Scientist: A phenylalanine on one of the target's helices sits in the middle of this site, with binder side chains gathered around its ring. The target is a winged helix-turn-helix transcriptional regulator from Sphingomonas sp., and the design is a 73-residue minibinder.

The target sequence is: MPLRNREFELLSHLAAHPGRFVSRSRLLADIWGLAFDPGTNVVAVHISNLRAKLDRPFAYSMIEGAKGLGYRLNAV

The starting design, our first template, is: PGMLIVRFAFLYVRLERVEDDEEFERIVREAERVLREARRAARREPDVRELLDDMGEAFREVVRERRRRRAQQ

Predicted structure:
Amino acid sequence: MPLRNREFELLSHLAAHPGRFVSRSRLLADIWGLAFDPGTNVVAVHISNLRAKLDRPFAYSMIEGAKGLGYRLNAV
Amino acid sequence: PGMLIVRFAFLYVRLERVEDDEEFERIVREAERVLREARRAARREPDVRELLDDMGEAFREVVRERRRRRAQQ
Repeated sequence: MPLRNREFELLSHLAAHPGRFVSRSRLLADIWGLAFDPGTNVVAVHISNLRAKLDRPFAYSMIEGAKGLGYRLNAV
Repeated sequence: PGMLIVRFAFLYVRLERVEDDEEFERIVREAERVLREARRAARREPDVRELLDDMGEAFREVVRERRRRRAQQ
């Protein structure tokens, strides 16, 4: 099954839950439609790509990751 | 450009939730302004411009569909 670039879908999903962690499992199910881990770290790869586009070389990141909790978008 | 992209994402989420047509159009105008500013800020960043293009396409589809439904009343 082909994996598509889902950067904006990921960003908008996080934006729908401002300040709340969204788990890796939730993101896999809601964005990629997967009930299982496809054996690649697809969520982390897309988060890394988003960070590269959103976070300039400054002291903060707009997307926060936390082990066991997932990811959240920090509001401006 | 990161702040503008994030601001756009919040406006986009609101567009799918707002019921009032006048508020919808106000959000559309602000989202268009934010997207123009983001594209200008990312003029020399092709990967960021690609994301902005995807954002614009998704945004225009939402606006088109809402306006189509309104016109069919």

Colleague: That ring is target Phe8, and the binder approaches it with its first and third helices. The structures and binding changes I describe are all computed predictions, not observations.

Scientist: Tell me if Val6Gln, Phe10Met and Met55Ile together compromise binding.

Colleague: Yes, predicted binding is severely compromised. In the template, binder Val6 rests against target Leu54, Met62 and Leu73; binder Phe10 covers target Ala15, Pro18, Leu73 and Ala75; and binder Met55 meets target Phe8. The mutant cannot be placed reliably. Disturbing so much nonpolar packing is a likely cause, though no single replacement can be blamed.

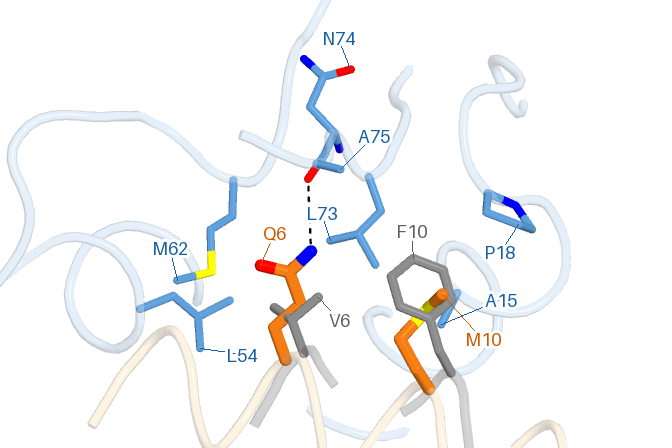
Val6Gln and Phe10Met near target Ala15, Pro18, Leu54, Met62 and Leu73, with old side chains gray, new ones orange and target residues blue. These views use one predicted model apiece and draw its polar contacts as dashes; only those that persist from model to model count as bonds in the text.

Scientist: Does Asp47Glu improve binding, or is it a liability?

Colleague: Neither; it's predicted to be about neutral. Binder Asp47, on the third helix, leans on target Lys53, while the longer glutamate only grazes it. That packing seems dispensable, and the template stays.

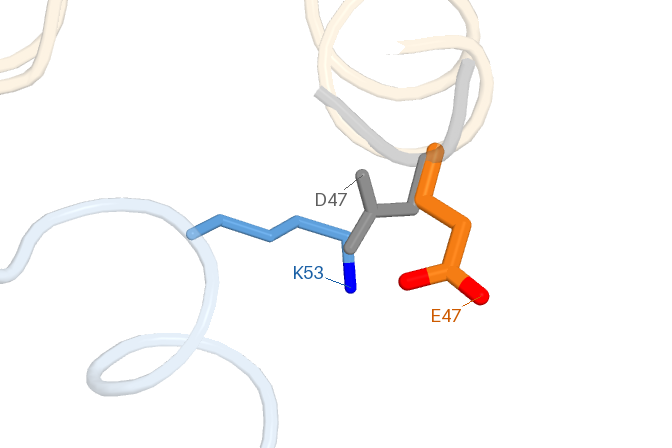
Asp47Glu beside target Lys53.

Scientist: Is binding worse or better with Gly2Asp, Val13Gln and Arg17Val?

Colleague: Far worse, as modelled. Along the first helix, binder Gly2 skims target Leu54 and Met62, binder Val13 nestles against target Ser12, Ala15 and Ala16, and binder Arg17 hydrogen-bonds to that last alanine's backbone. The mutant has no dependable bound arrangement. Polar groups facing nonpolar surfaces, and removal of the arginine, could each contribute.

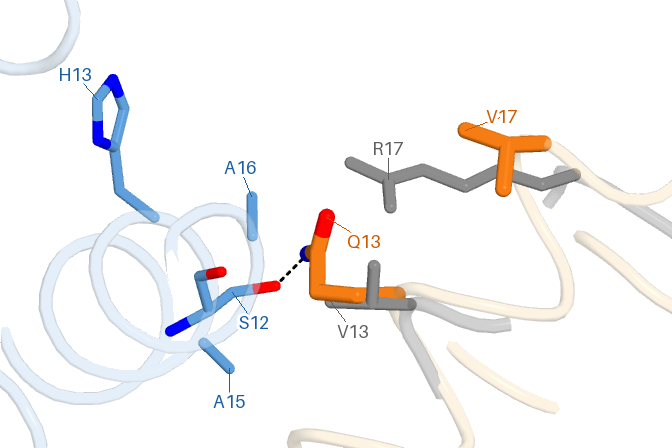
Val13Gln and Arg17Val beside target Ser12, His13, Ala15 and Ala16.

Scientist: Would Glu22Arg be a gain or a loss for binding?

Colleague: Neither one, by prediction, so it isn't kept. This second-helix position makes no lasting target contact with either charge. Binder Val13 slips off target Ser12 at no apparent cost.

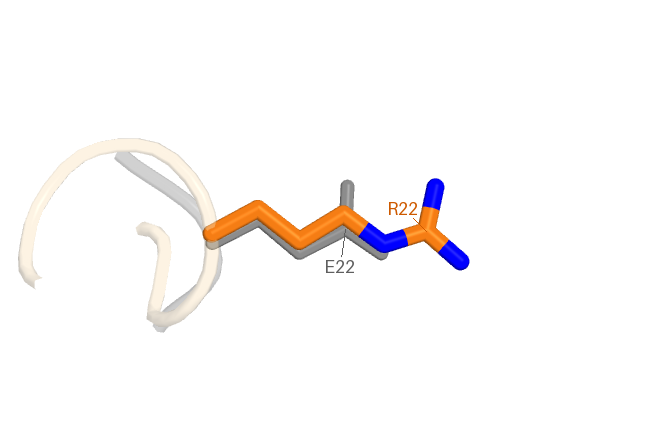
Glu22Arg, with no target residue close enough to draw.

Scientist: If Gly2Val, Phe8Trp and Phe10Met were the only differences from the template, would binding remain the same?

Colleague: No, it would be expected to drop sharply. The binder's own Phe8 lies against target Phe8, and tryptophan may crowd that pairing. Valine adds bulk near target Leu54 and Met62, while methionine removes binder Phe10's broad ring. With no trustworthy placement of the mutant, these remain possibilities.

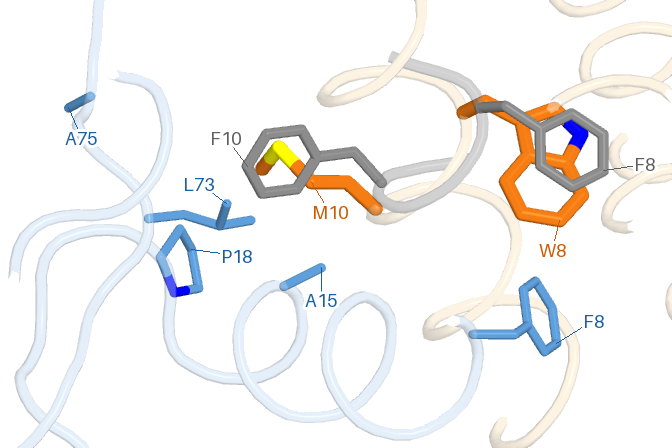
Phe8Trp and Phe10Met near target Phe8, Ala15, Pro18, Leu73 and Ala75.

Scientist: Describe the change in predicted affinity resulting from Met3Ala.

Colleague: Predicted affinity holds about steady, and the template stays. Binder Met3 touches target Met62, whereas alanine touches target Val76, and binder Phe10 leaves target Ala75. A long side chain seems unnecessary at this end of the first helix.

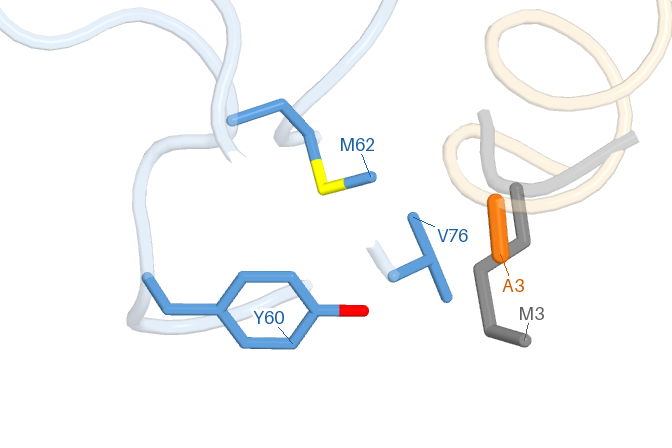
Met3Ala near target Tyr60, Met62 and Val76.

Scientist: Tell me if Val18Thr compromises binding.

Colleague: It doesn't; it strengthens predicted binding, and this mutant becomes the template. Neither residue holds a steady target contact from this loop after the first helix. Binder Phe10 loses target Ala75 and binder Val13 loses target Ser12, so the contacts don't explain the gain.

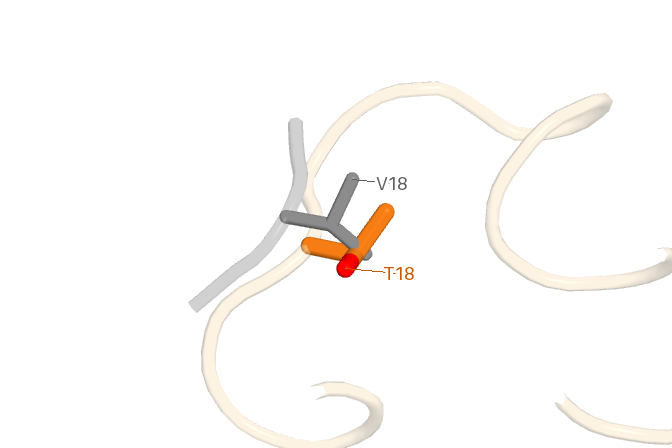
Val18Thr, with no target residue near enough to show.

Scientist: Does Tyr12Phe improve binding, or is it a liability?

Colleague: It's a predicted liability. Binder Tyr12, on the first helix, touches target Phe8 and Ser12; phenylalanine keeps only the ring contact. The hydroxyl may suit the polar edge at the serine. Binder Asp54 gains packing and a hydrogen bond with target Asn5, apparently without compensating.

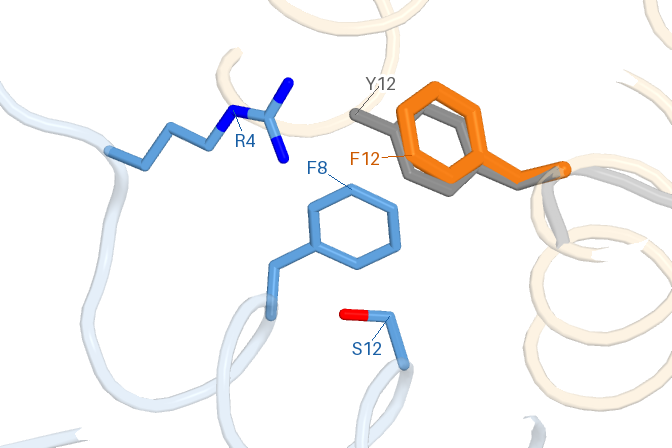
Tyr12Phe beside target Arg4, Phe8 and Ser12.

Scientist: Is binding worse or better with Ala58Tyr?

Colleague: Better, as computed, and it joins the template. Binder Ala58, on the third helix, reaches only target Phe8. Tyrosine keeps that contact, extends to target Glu9 and hydrogen-bonds with it. A ring tipped with a hydroxyl seems well matched to an aromatic surface bordered by a carboxylate.

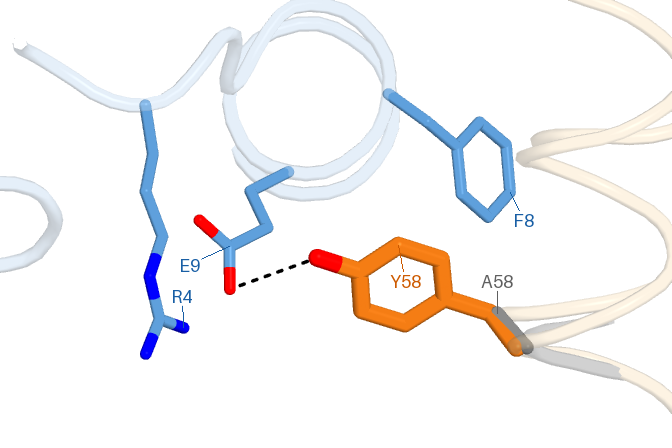
Ala58Tyr beside target Arg4, Phe8 and Glu9.

Scientist: Would Asp20Ser, Leu51Phe and Glu57Asp be a gain or a loss?

Colleague: A predicted loss. Binder Leu51, on the third helix, touches target Phe8 and Lys53; here phenylalanine sits against target Leu50 and Lys53. Binder Tyr58 loses its hold on target Glu9, and binder Glu45 its salt bridge to target Arg56. Those losses may explain the result. Binder positions 20 and 57 make no steady contact, but their replacements could act indirectly.

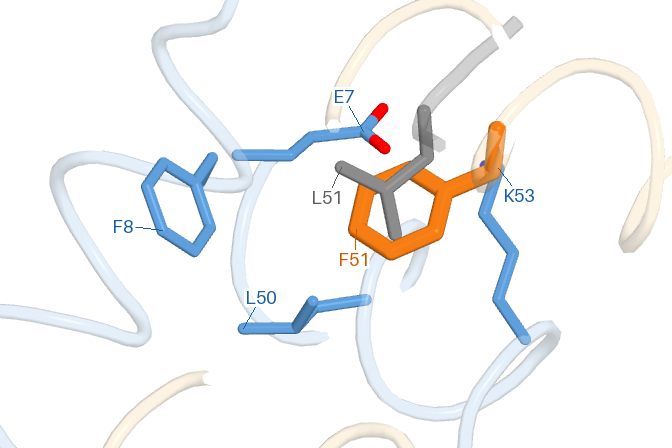
Leu51Phe among target Glu7, Phe8, Leu50 and Lys53.

Scientist: If Leu51Phe, Asp54Asn and Phe59Leu were the only differences from the template, would binding remain the same?

Colleague: No, predicted binding would increase, and all three are carried forward. This time binder Phe51 retains target Phe8 and Lys53 while adding target Asn5, Glu7 and Leu50. Binder Asn54 settles against target Asn5, where aspartate only brushed target Phe8. Binder Tyr58 gains target Pro2 and Asn5, hydrogen-bonding to the latter's backbone. Binder position 59 has no steady contact either way. The broader interface probably helps, but Leu51Phe appears in both a loss and a gain, so it can't take the credit alone.

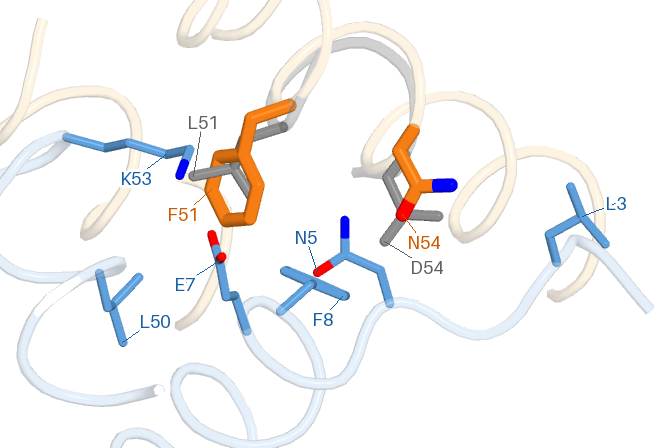
Leu51Phe and Asp54Asn near target Asn5, Glu7, Phe8, Leu50 and Lys53.

Scientist: Describe the change in predicted affinity resulting from Val13Tyr.

Colleague: Predicted affinity falls steeply. In this template, binder Val13 fits against target Ser12, Ala15 and Ala16; tyrosine reaches only Ala16. Binder Arg17 loses its hydrogen bond to that alanine, and binder Asn54 leaves target Asn5, although binder Met3 picks up target Val76. The ring is probably too large where the helices approach so closely.

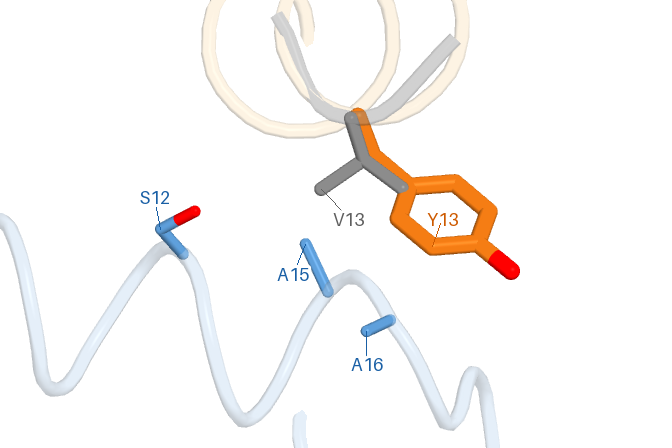
Val13Tyr facing target Ser12, Ala15 and Ala16.

Scientist: Tell me if Glu61Thr compromises binding.

Colleague: No, modelled binding is essentially intact, and the template stays. Both side chains touch target Pro2 from the third helix, suggesting that this contact needs neither glutamate's length nor its charge.

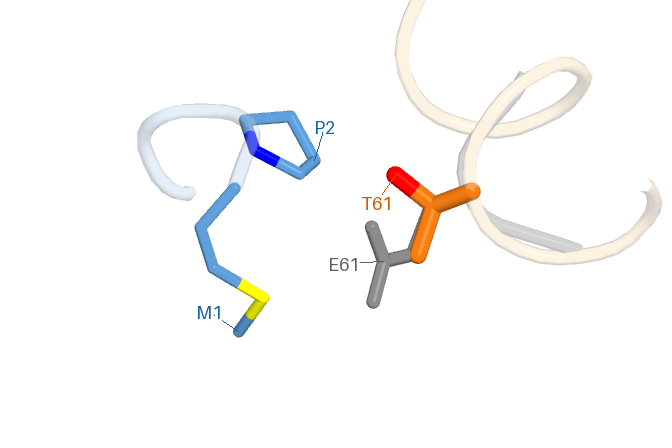
Glu61Thr near target Met1 and Pro2.

Scientist: Does combining Met3Glu, Ile5Val and Glu45Met improve binding, or is it a liability?

Colleague: It's a liability in the prediction. Binder Glu3 keeps target Met62 and adds target Val76, binder Val5 still meets target Leu54, and binder loop position 45 has no stable contact before or after. A charge beside nonpolar residues, or thinner packing from valine, might cost something, but the contacts don't settle it.

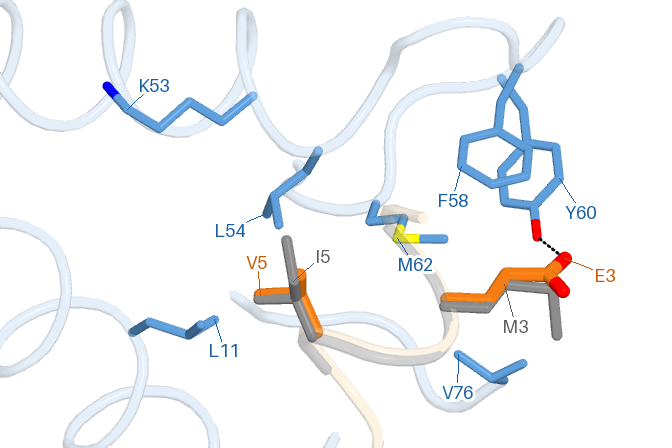
Met3Glu and Ile5Val near target Leu54, Met62 and Val76.

Scientist: Is binding worse or better with Ile5Val, Asp20Ser and Glu45Met?

Colleague: Worse, by prediction. Binder Val5 again keeps target Leu54, binder Ser20 makes no steady contact, and binder Met45 just brushes target Arg56. Ile5Val and Glu45Met are shared with the previous mutant, making both suspects, but neither is isolated.

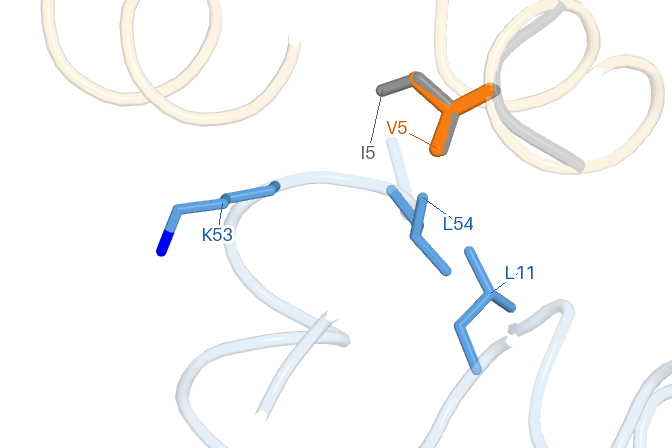
Ile5Val near target Leu11, Lys53 and Leu54.

Scientist: Would Val6Gln alone be a gain or a loss?

Colleague: A loss in computed binding. Glutamine keeps target Met62 and Leu73 and hydrogen-bonds to the backbone of target Asn74, but gives up target Leu54. Binder Phe10 also loses target Ala75. The new bond apparently doesn't repay putting an amide into a hydrophobic patch.

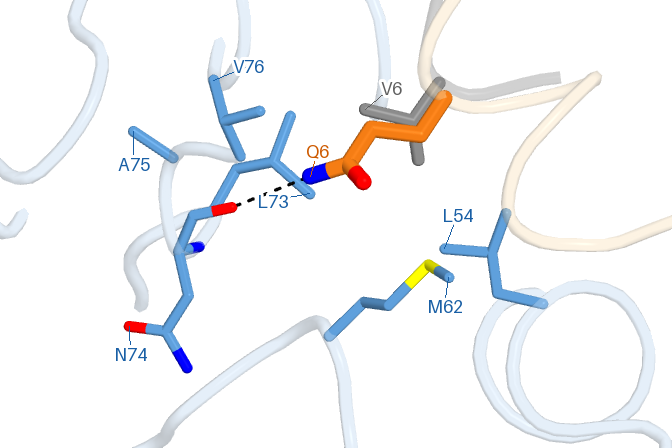
Val6Gln among target Leu54, Met62, Leu73, Asn74 and Ala75.

Scientist: If Phe8Tyr, Val13Ala and Tyr58Phe were the only differences from the template, would binding remain the same?

Colleague: No, it is predicted to decrease greatly. Binder Tyr8 still meets target Phe8, but binder Ala13 no longer reaches target Ser12. Binder Phe58 touches target Leu3, Asn5 and Phe8, losing target Pro2, Glu9 and tyrosine's hydrogen bonds. Binder Arg17's hydrogen bond disappears too, and binder Phe51 and Asn54 leave target Asn5, though Phe51 gains target Leu11. The missing hydroxyl and smaller alanine are plausible causes, but the replacements can't be separated.

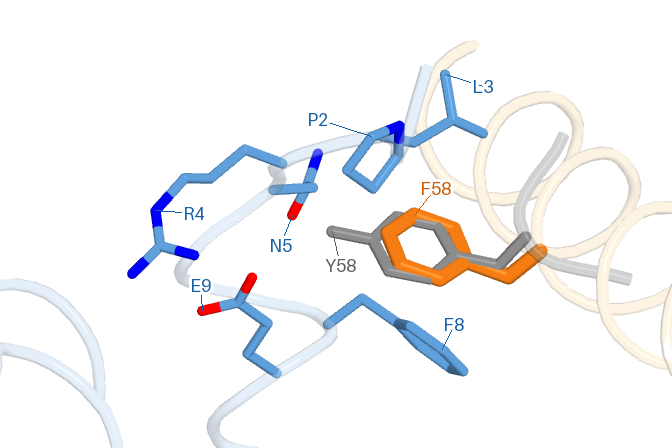
Tyr58Phe near target Pro2, Leu3, Asn5, Phe8 and Glu9.

Scientist: Which design comes out best overall?

Colleague: The one carrying Val18Thr, Leu51Phe, Asp54Asn, Ala58Tyr and Phe59Leu. It is predicted to bind far better than the start, with a confidently modelled interface.

Its sequence is: PGMLIVRFAFLYVRLERTEDDEEFERIVREAERVLREARRAARREPDVREFLDNMGEYLREVVRERRRRRAQQ

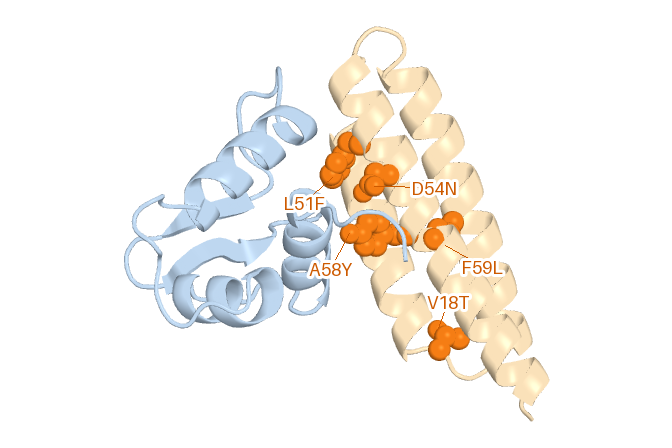
The final complex, with the target pale blue, the binder pale orange and side chains that differ from the start as orange spheres.

Scientist: What does this target want from a binder?

Colleague: The predictions favor surrounding target Phe8 with aromatic and nonpolar side chains, here binder Phe8, Tyr12, Phe51, Met55 and Tyr58. Tyrosine suits positions 12 and 58, probably because polar target groups border that ring. Binder Phe51 and Asn54 extend the interface to target Asn5, but are supported only together with binder Leu59.

On the first helix, they favor nonpolar binder Ile5, Val6 and Phe10 across the patch around target Leu54 and Leu73, a compact binder Val13 against the target alanines, and binder Arg17 reaching the target backbone. Binder positions 3, 22, 47 and 61 tolerate the single replacements tried. They argue against glutamine at binder position 6, a bulky ring at 13 and removing the hydroxyl at 12, and suggest caution in changing several interface side chains at once.